The starting design is an 89-residue minibinder that lays two helices against a mostly helical patch of its target, an acetyltransferase. All structures and binding effects described here are computed, so however believable they look, none has been measured.

Target sequence: MDINIRELHTLEEWTQSFEVMKALRTNLSLESYLSLRQVMTQEGYQLFGLYAEGELVSLAGIRLCTNLYNGRHVFIYDLVTSPHHRSHGYGERLLTSIHEYGREQGAVLVALESGVARKDAHRFYEERMGYTRRSYSFRKEI

Starting design: MSVEELKKVANELLEEIEAIIAELYGREKRIVRRMADGAVKLYARALKEKDEAKKKAMLEQTIRMAKQTVKVGRRFRAKQRANGGPPSN

Modelled complex:
């Protein structure tokens, strides 16, 4: 099996990744995706893709961060596998690669948030990937 | 030019704009970012357009907007370089 994991840098690469990302961000438009790319990448967002047999099947959007309570860490904003290619372990393969990338960049942990209703994702992170629930996330529109 | 050639030109200009924005700071950065946003949104709409003639026209307009943005961005970059760069930390 030919697996290639790499960062997507260009406008064209992001354009080609839209349909996979839309599986996670179901209300996302291509206009918003490409418009937000400019700001997101300037703020440090990195988009990684897993290609299986030359086809993009999974995406991870991350940021290398440093703060007072996590130190140097990777924050994962987006992790999604194309619905047509689920159950092949691509999400696990990609996430494992992100963990190694983070370690290479000096990160000491990886953090993420998952919606309270995403029970399958919670089991994946806790039971398969070794994550621990640590805190609640609160949001308020302003 | 073909749709594919127009897309390539637009992509190159939009990538140059990103490089310029990365070197800017303050108000000038925000201005160029807003101009770029308009061009990127039209580009995205053009990619979804099915009518070839309309798609070409949208890509041509994207290129015009991007060229103007590069012109403004280069002027701001030159000015900010002459001022010694962004304020120190």
């Amino acid at each position: 099996m030919d697996i290639n994991i790499r960062e997507l840098h260009t406008l064209e690469e992001w354009t080609q990744s839209f349909e996979v990302m839309k599986a996670l961000r179901t209300n996302l438009s291509l206009e918003s995706y490409l418009s937000l790319r400019q700001v997101m990448t300037q703020e440090g967002y990195q988009l990684f893709g897993l290609y299986a047999e030359g086809e993009l099947v999974s995406l991870a959007g991350i940021r290398l961060c440093t703060n007072l309570y996590n130190g140097r860490h990777v924050f994962i904003y987006d992790l999604v596998t194309s619905p047509h290619h689920r159950s092949h372990g691509y999400g696990e393969r990609l996430l494992t690669s992100i963990h190694e990338y983070g370690r290479e960049q000096g990160a000491v942990l990886v953090a993420l948030e998952s919606g309270v209703a995403r029970k399958d994702a919670h089991r994946f992170y806790e039971e398969r990937m070794g994550y621990t629930r640590r805190s609640y996330s609160f949001r308020k529109e302003i | 030019m073909s749709v594919e050639e127009l897309k390539k030109v637009a992509n190159e200009l939009l990538e140059e704009i990103e490089a310029i924005i990365a070197e800017l700071y303050g108000r000038e950065k925000r201005i160029v970012r807003r101009m770029a946003d308009g061009a990127v949104k039209l580009y995205a709409r053009a990619l979804k357009e099915k009518d070839e003639a309309k798609k070409k026209a949208m890509l041509e307009q994207t290129i015009r907007m991007a060229k103007q943005t590069v012109k403004v961005g280069r002027r701001f970059r030159a000015k900010q370089r002459a001022n010694g760069g962004p304020p120190s930390n």

On the binder's first helix, L14 rests against target L11. Its neighbour E15 touches target T10, hydrogen-bonds to the backbone of L11 and forms a salt bridge with R37. Binder E18 also pairs with R37, and I21 lies against target Q42.

On the second helix, R33 and D37 hydrogen-bond to target Q42 and S35, respectively. Binder V40 meets target L34, K41 meets S35, and Y43 meets L11. Farther along, binder A44, R45, L47 and K48 gather around target L30 and E31, with K48 touching the leucine and forming a salt bridge to the glutamate.

The first trial, E15M, gives a poorer predicted binder than the start. Methionine is about as long as glutamate but cannot pair with target R37 and is a poor partner for the backbone of L11. Losing these polar links may be why the variant has no dependable placement on the target. E15 stays.

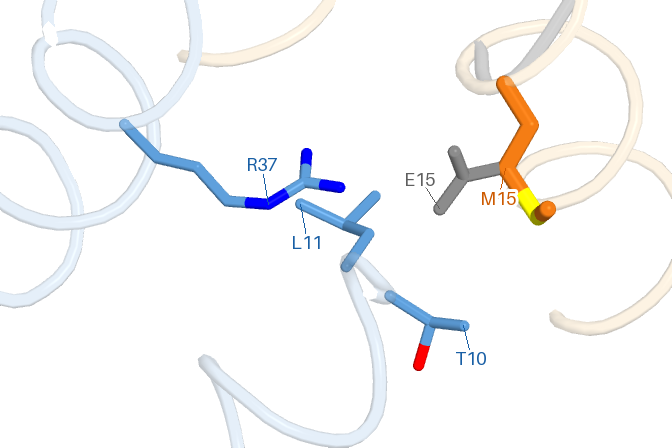
E15M overlaid on the earlier pose, with the old side chain gray, the new one orange, and target T10, L11 and R37 blue. These views use one predicted model apiece and draw its polar contacts as dashes; the description keeps to bonds found in a majority of the models.

With L14F, the modelled interaction gets stronger. Phenylalanine sits against target L11 as the leucine did, and its broader ring probably covers that nonpolar side chain more fully. Elsewhere, binder N11, V40 and K41 gain contacts with target E12, L11 and E31, respectively, while binder E15 loses its hydrogen bond to the target backbone and R45 and K48 stop packing against target E31 and L30. L14F is carried forward.

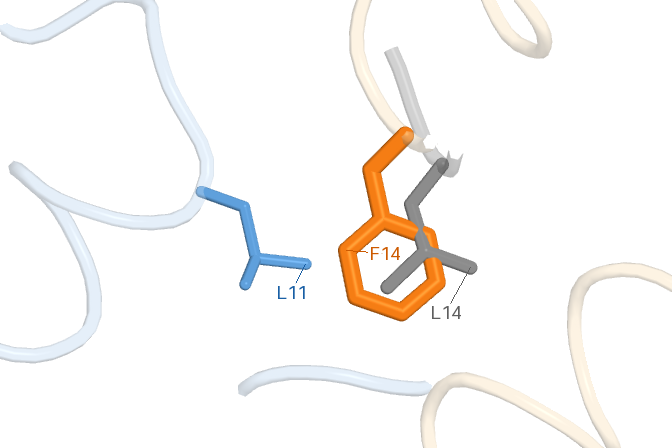
L14F beside target L11.

N11R is predicted to bind far worse than the best design so far, which now carries F14. The asparagine lies against target E12, so arginine might seem to offer a salt bridge, but no reliable binding mode emerges. The long side chain may simply not fit there, and the mutation is dropped.

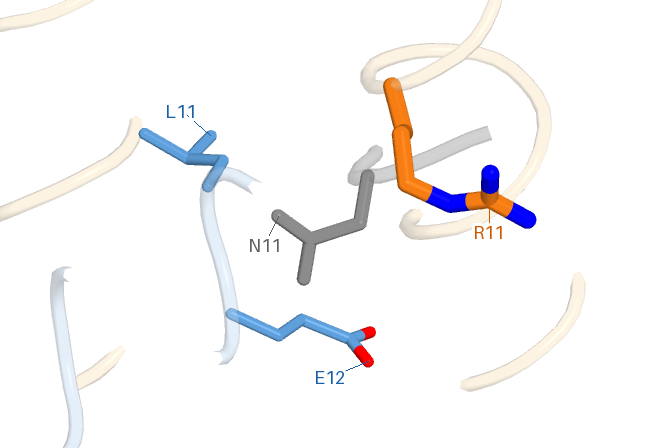
N11R with target L11 and E12.

The next trial, Y43I, is predicted to be strongly deleterious. The tyrosine joins binder F14 and V40 around target L11. Isoleucine is hydrophobic too, but it is shorter and branches near the backbone, so it probably cannot reach as the ring does. The variant's position is uncertain, and Y43 is kept.

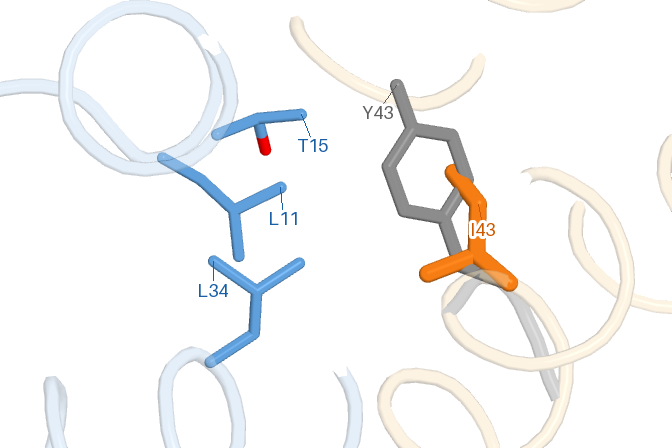
Y43I placed on the earlier pose, near target L11, T15 and L34.

E18P weakens the modelled interaction and is set aside. It removes the carboxylate that pairs with target R37, and proline, having no backbone amide hydrogen, tends to disrupt a helix. Either effect could explain why the complex is no longer well defined.

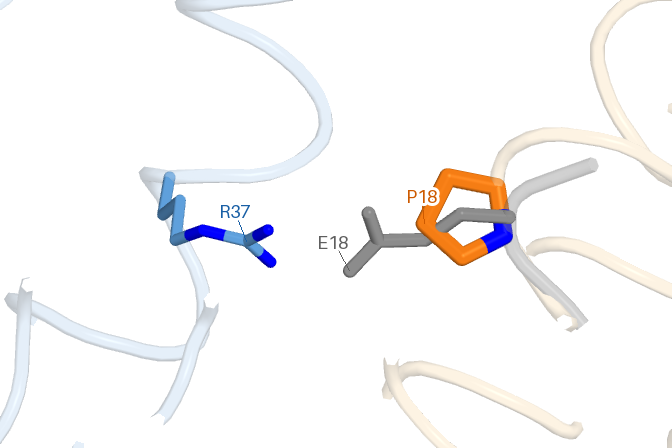
E18P superimposed on the earlier pose, with target R37.

D37A makes a poorer predicted binder. Aspartate hydrogen-bonds to target S35, whereas alanine finds no lasting partner. Binder R45 resumes packing against target E31, but this apparently does not make up for the missing hydrogen bond, so D37 remains.

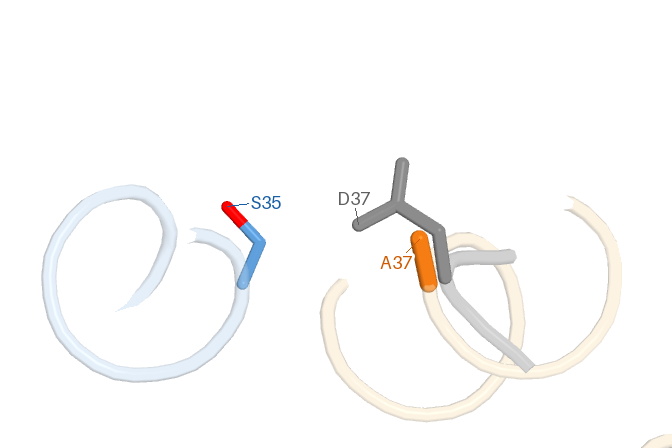
D37A next to target S35.

K29Y, on the second helix, is predicted to be very harmful. The lysine only grazes target Q42, yet with tyrosine the binder has no convincing placement. So slight a contact does not explain so large an effect. K29 is retained.

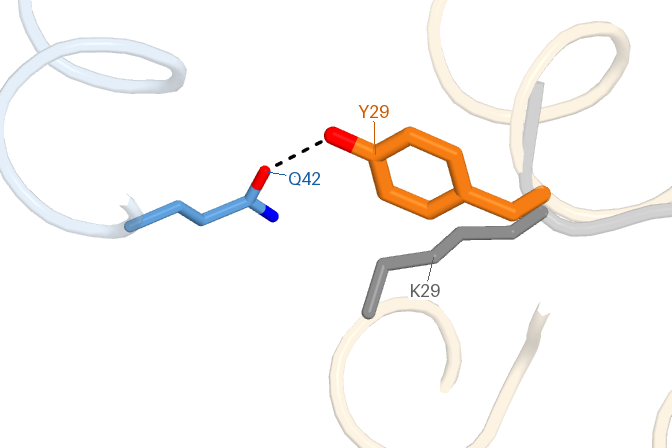
K29Y and target Q42.

A44N makes the modelled interaction much weaker. The alanine nestles against target L30 and E31, where there is probably little room for a larger, polar amide. No clear bound arrangement emerges with asparagine, and A44 is kept.

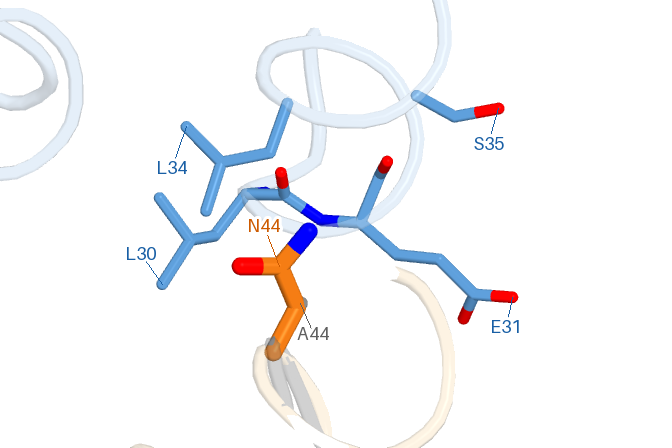
A44N laid over the earlier pose, with target L30, E31, L34 and S35.

Back on the first helix, N11H is predicted to bind worse. Histidine puts a ring where asparagine's small amide meets target E12, and the placement becomes uncertain. The setback is smaller than with arginine, but both mutations suggest that this spot prefers a compact side chain. N11 stays.

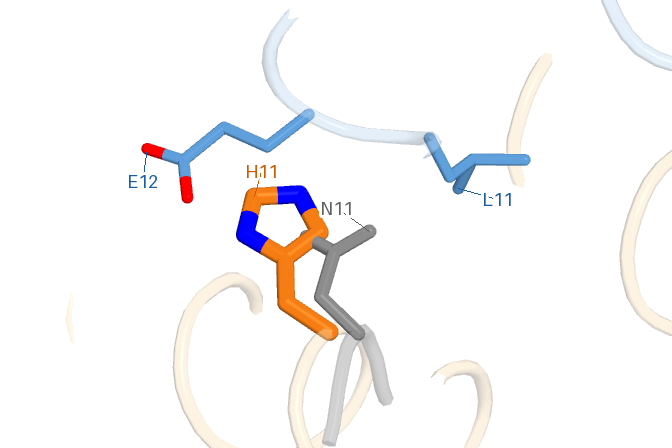
N11H near target L11 and E12.

A36G is predicted to be neutral. The alanine has no persistent contact with the target, and glycine merely brushes target Q38, so the methyl group seems to matter little to the interface. The best design so far keeps A36.

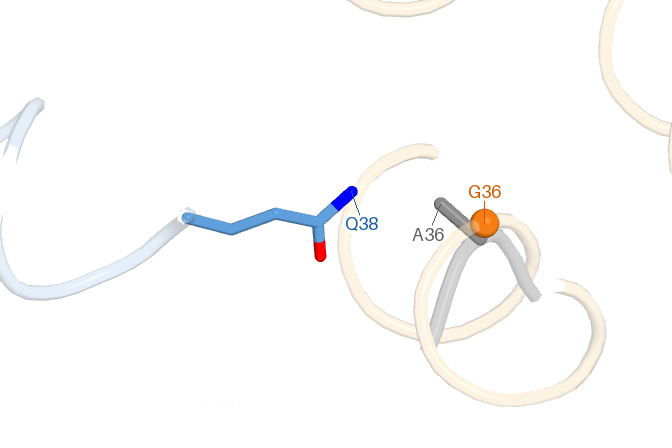
A36G alongside target Q38.

With R45I, the modelled interaction gets weaker. Although R45 no longer packs against target E31 in the best design so far, it does form a salt bridge with it. Isoleucine has no charge to offer, a likely reason the variant cannot be placed reliably. The arginine is kept.

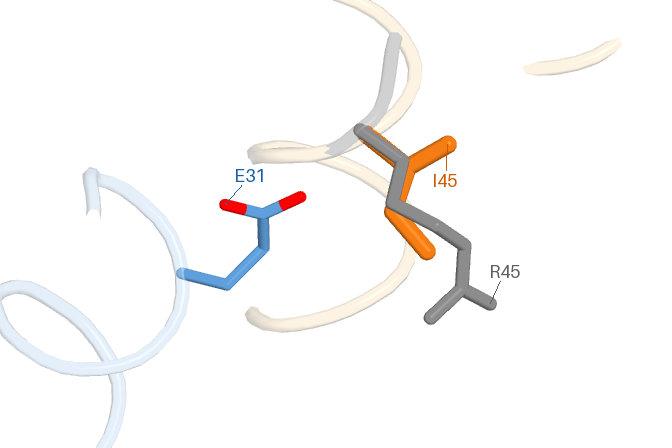
R45I with target E31.

A44G yields a much poorer predicted binder and is discarded. Glycine removes the methyl group that meets target L30 and E31, and the binding mode becomes unclear. Crowding cannot be the cause here, so lost packing or a floppier helix is more likely.

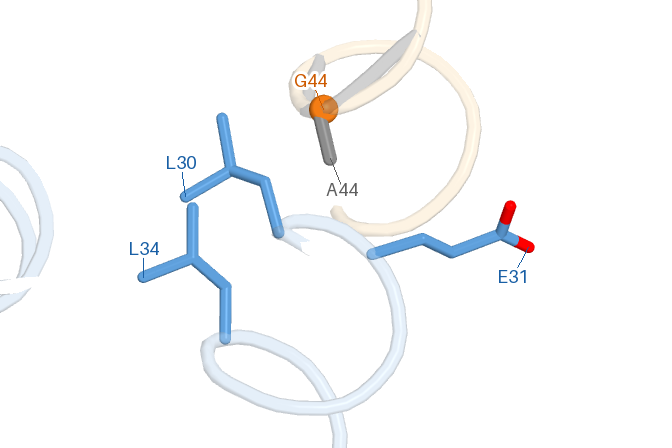
A44G on the earlier pose, beside target L30, E31 and L34.

V40D is predicted to be highly deleterious. Valine spans target L11 and L34, and aspartate would bury a charge against those leucines, which offer nothing to replace its contacts with water. That cost plausibly explains the poorly defined complex. V40 remains.

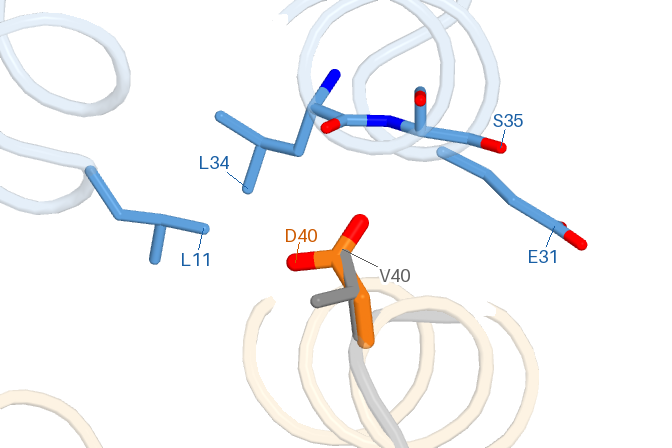
V40D overlaid on the earlier pose, with target L11, E31, L34 and S35.

A44Q is predicted to bind far worse. Glutamine puts a long polar side chain where alanine fits against target L30 and E31, and no trustworthy placement results. Taken with asparagine and glycine, this suggests a space sized for a methyl group, and alanine stays.

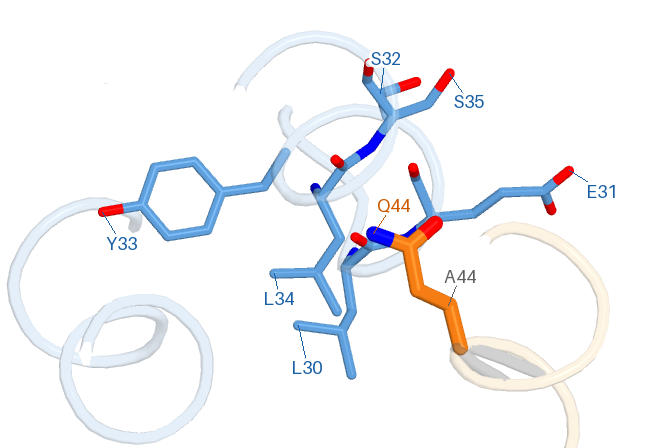
A44Q set on the earlier pose, with target residues L30 through S35.

K48E is predicted to be strongly beneficial. The lysine, despite its salt bridge in the starting design, has no lasting target contact in the L14F background. Glutamate settles against target L30, while binder E15 and R45 pick up packing with target T10 and E31. An acid near E31 is not an obvious fit, but it might steady the helix by pairing with binder R45, one turn away. K48E joins L14F in the best design so far.

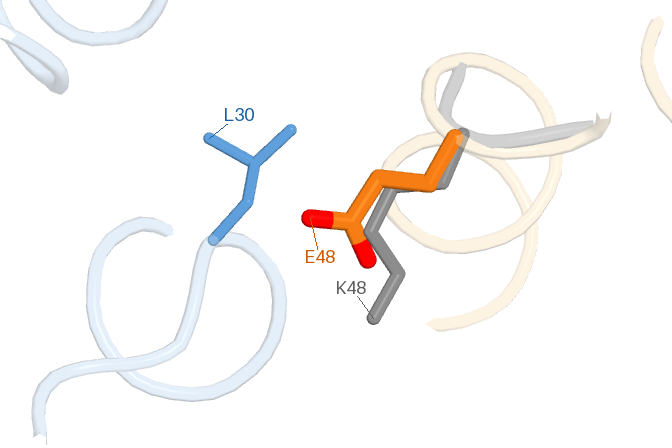
K48E beside target L30.

The binder mutation E12A is predicted to be harmless, though no help. Neither side chain engages the target consistently, which fits the lack of change, although binder R45 loses its packing against target E31. The mutation is not adopted.

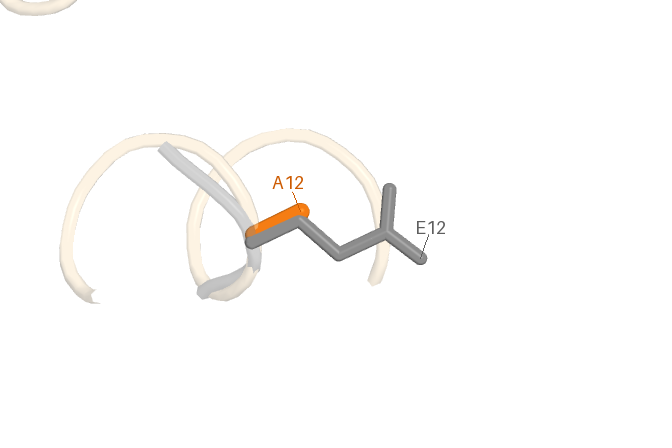
E12A, with no target residue near enough to show.

E18D gives a much better predicted binder. Aspartate keeps glutamate's salt bridge to target R37 and adds a hydrogen bond to Q38, so the shorter side chain seems to position the charge better. Binder I21 also gains contact with Q38. These gains apparently outweigh binder E15 approaching the like charge of target E12, and binder R33 and R45 losing their packing against target Q42 and E31. E18D is kept.

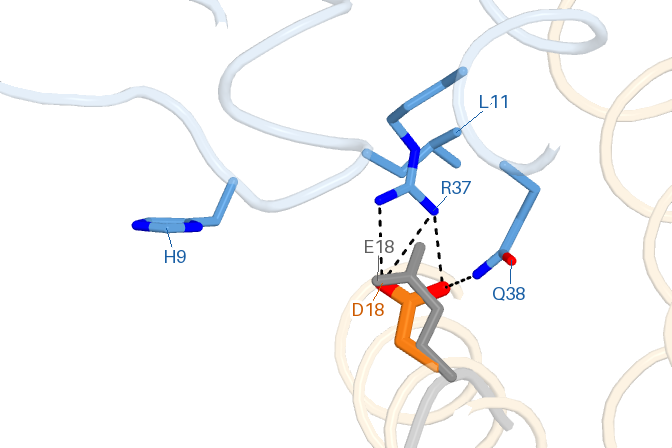
E18D with target H9, L11, R37 and Q38.

The best design overall combines L14F, E18D and K48E. It is predicted to bind far better than the start, and its interface is modelled with confidence.

Final design: MSVEELKKVANELFEEIDAIIAELYGREKRIVRRMADGAVKLYARALEEKDEAKKKAMLEQTIRMAKQTVKVGRRFRAKQRANGGPPSN

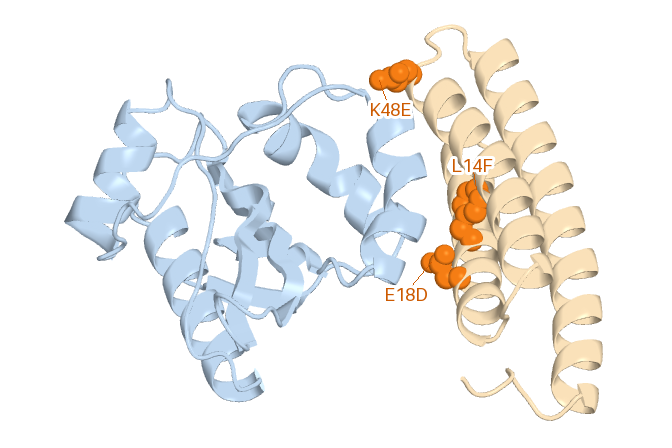
The final complex, with the target pale blue, the binder pale orange and the side chains changed from the start as orange spheres.

The predictions favor a binder that covers the target's L11, L30 and L34 with well-fitted nonpolar groups. Aromatic rings at binder positions 14 and 43 flank L11, valine at 40 bridges L11 and L34, and alanine at 44 lies against L30, as does the binder's unvaried L47. Position 44 looks especially strict, since variants with both larger and smaller residues are predicted to bind far worse.

Around this core, the predictions favor acids at binder positions 15 and 18, with aspartate at 18 engaging target R37 and Q38. They also prefer a compact asparagine at 11, a hydrogen-bond partner for target S35 at 37, arginine over isoleucine at 45, and glutamate over lysine at 48. Binder positions 12 and 36 tolerate the changes tried. The predictions argue against a charge at 40, a short branched residue at 43, extra bulk at 11 or 44, glycine at 44, proline at 18 and tyrosine at 29.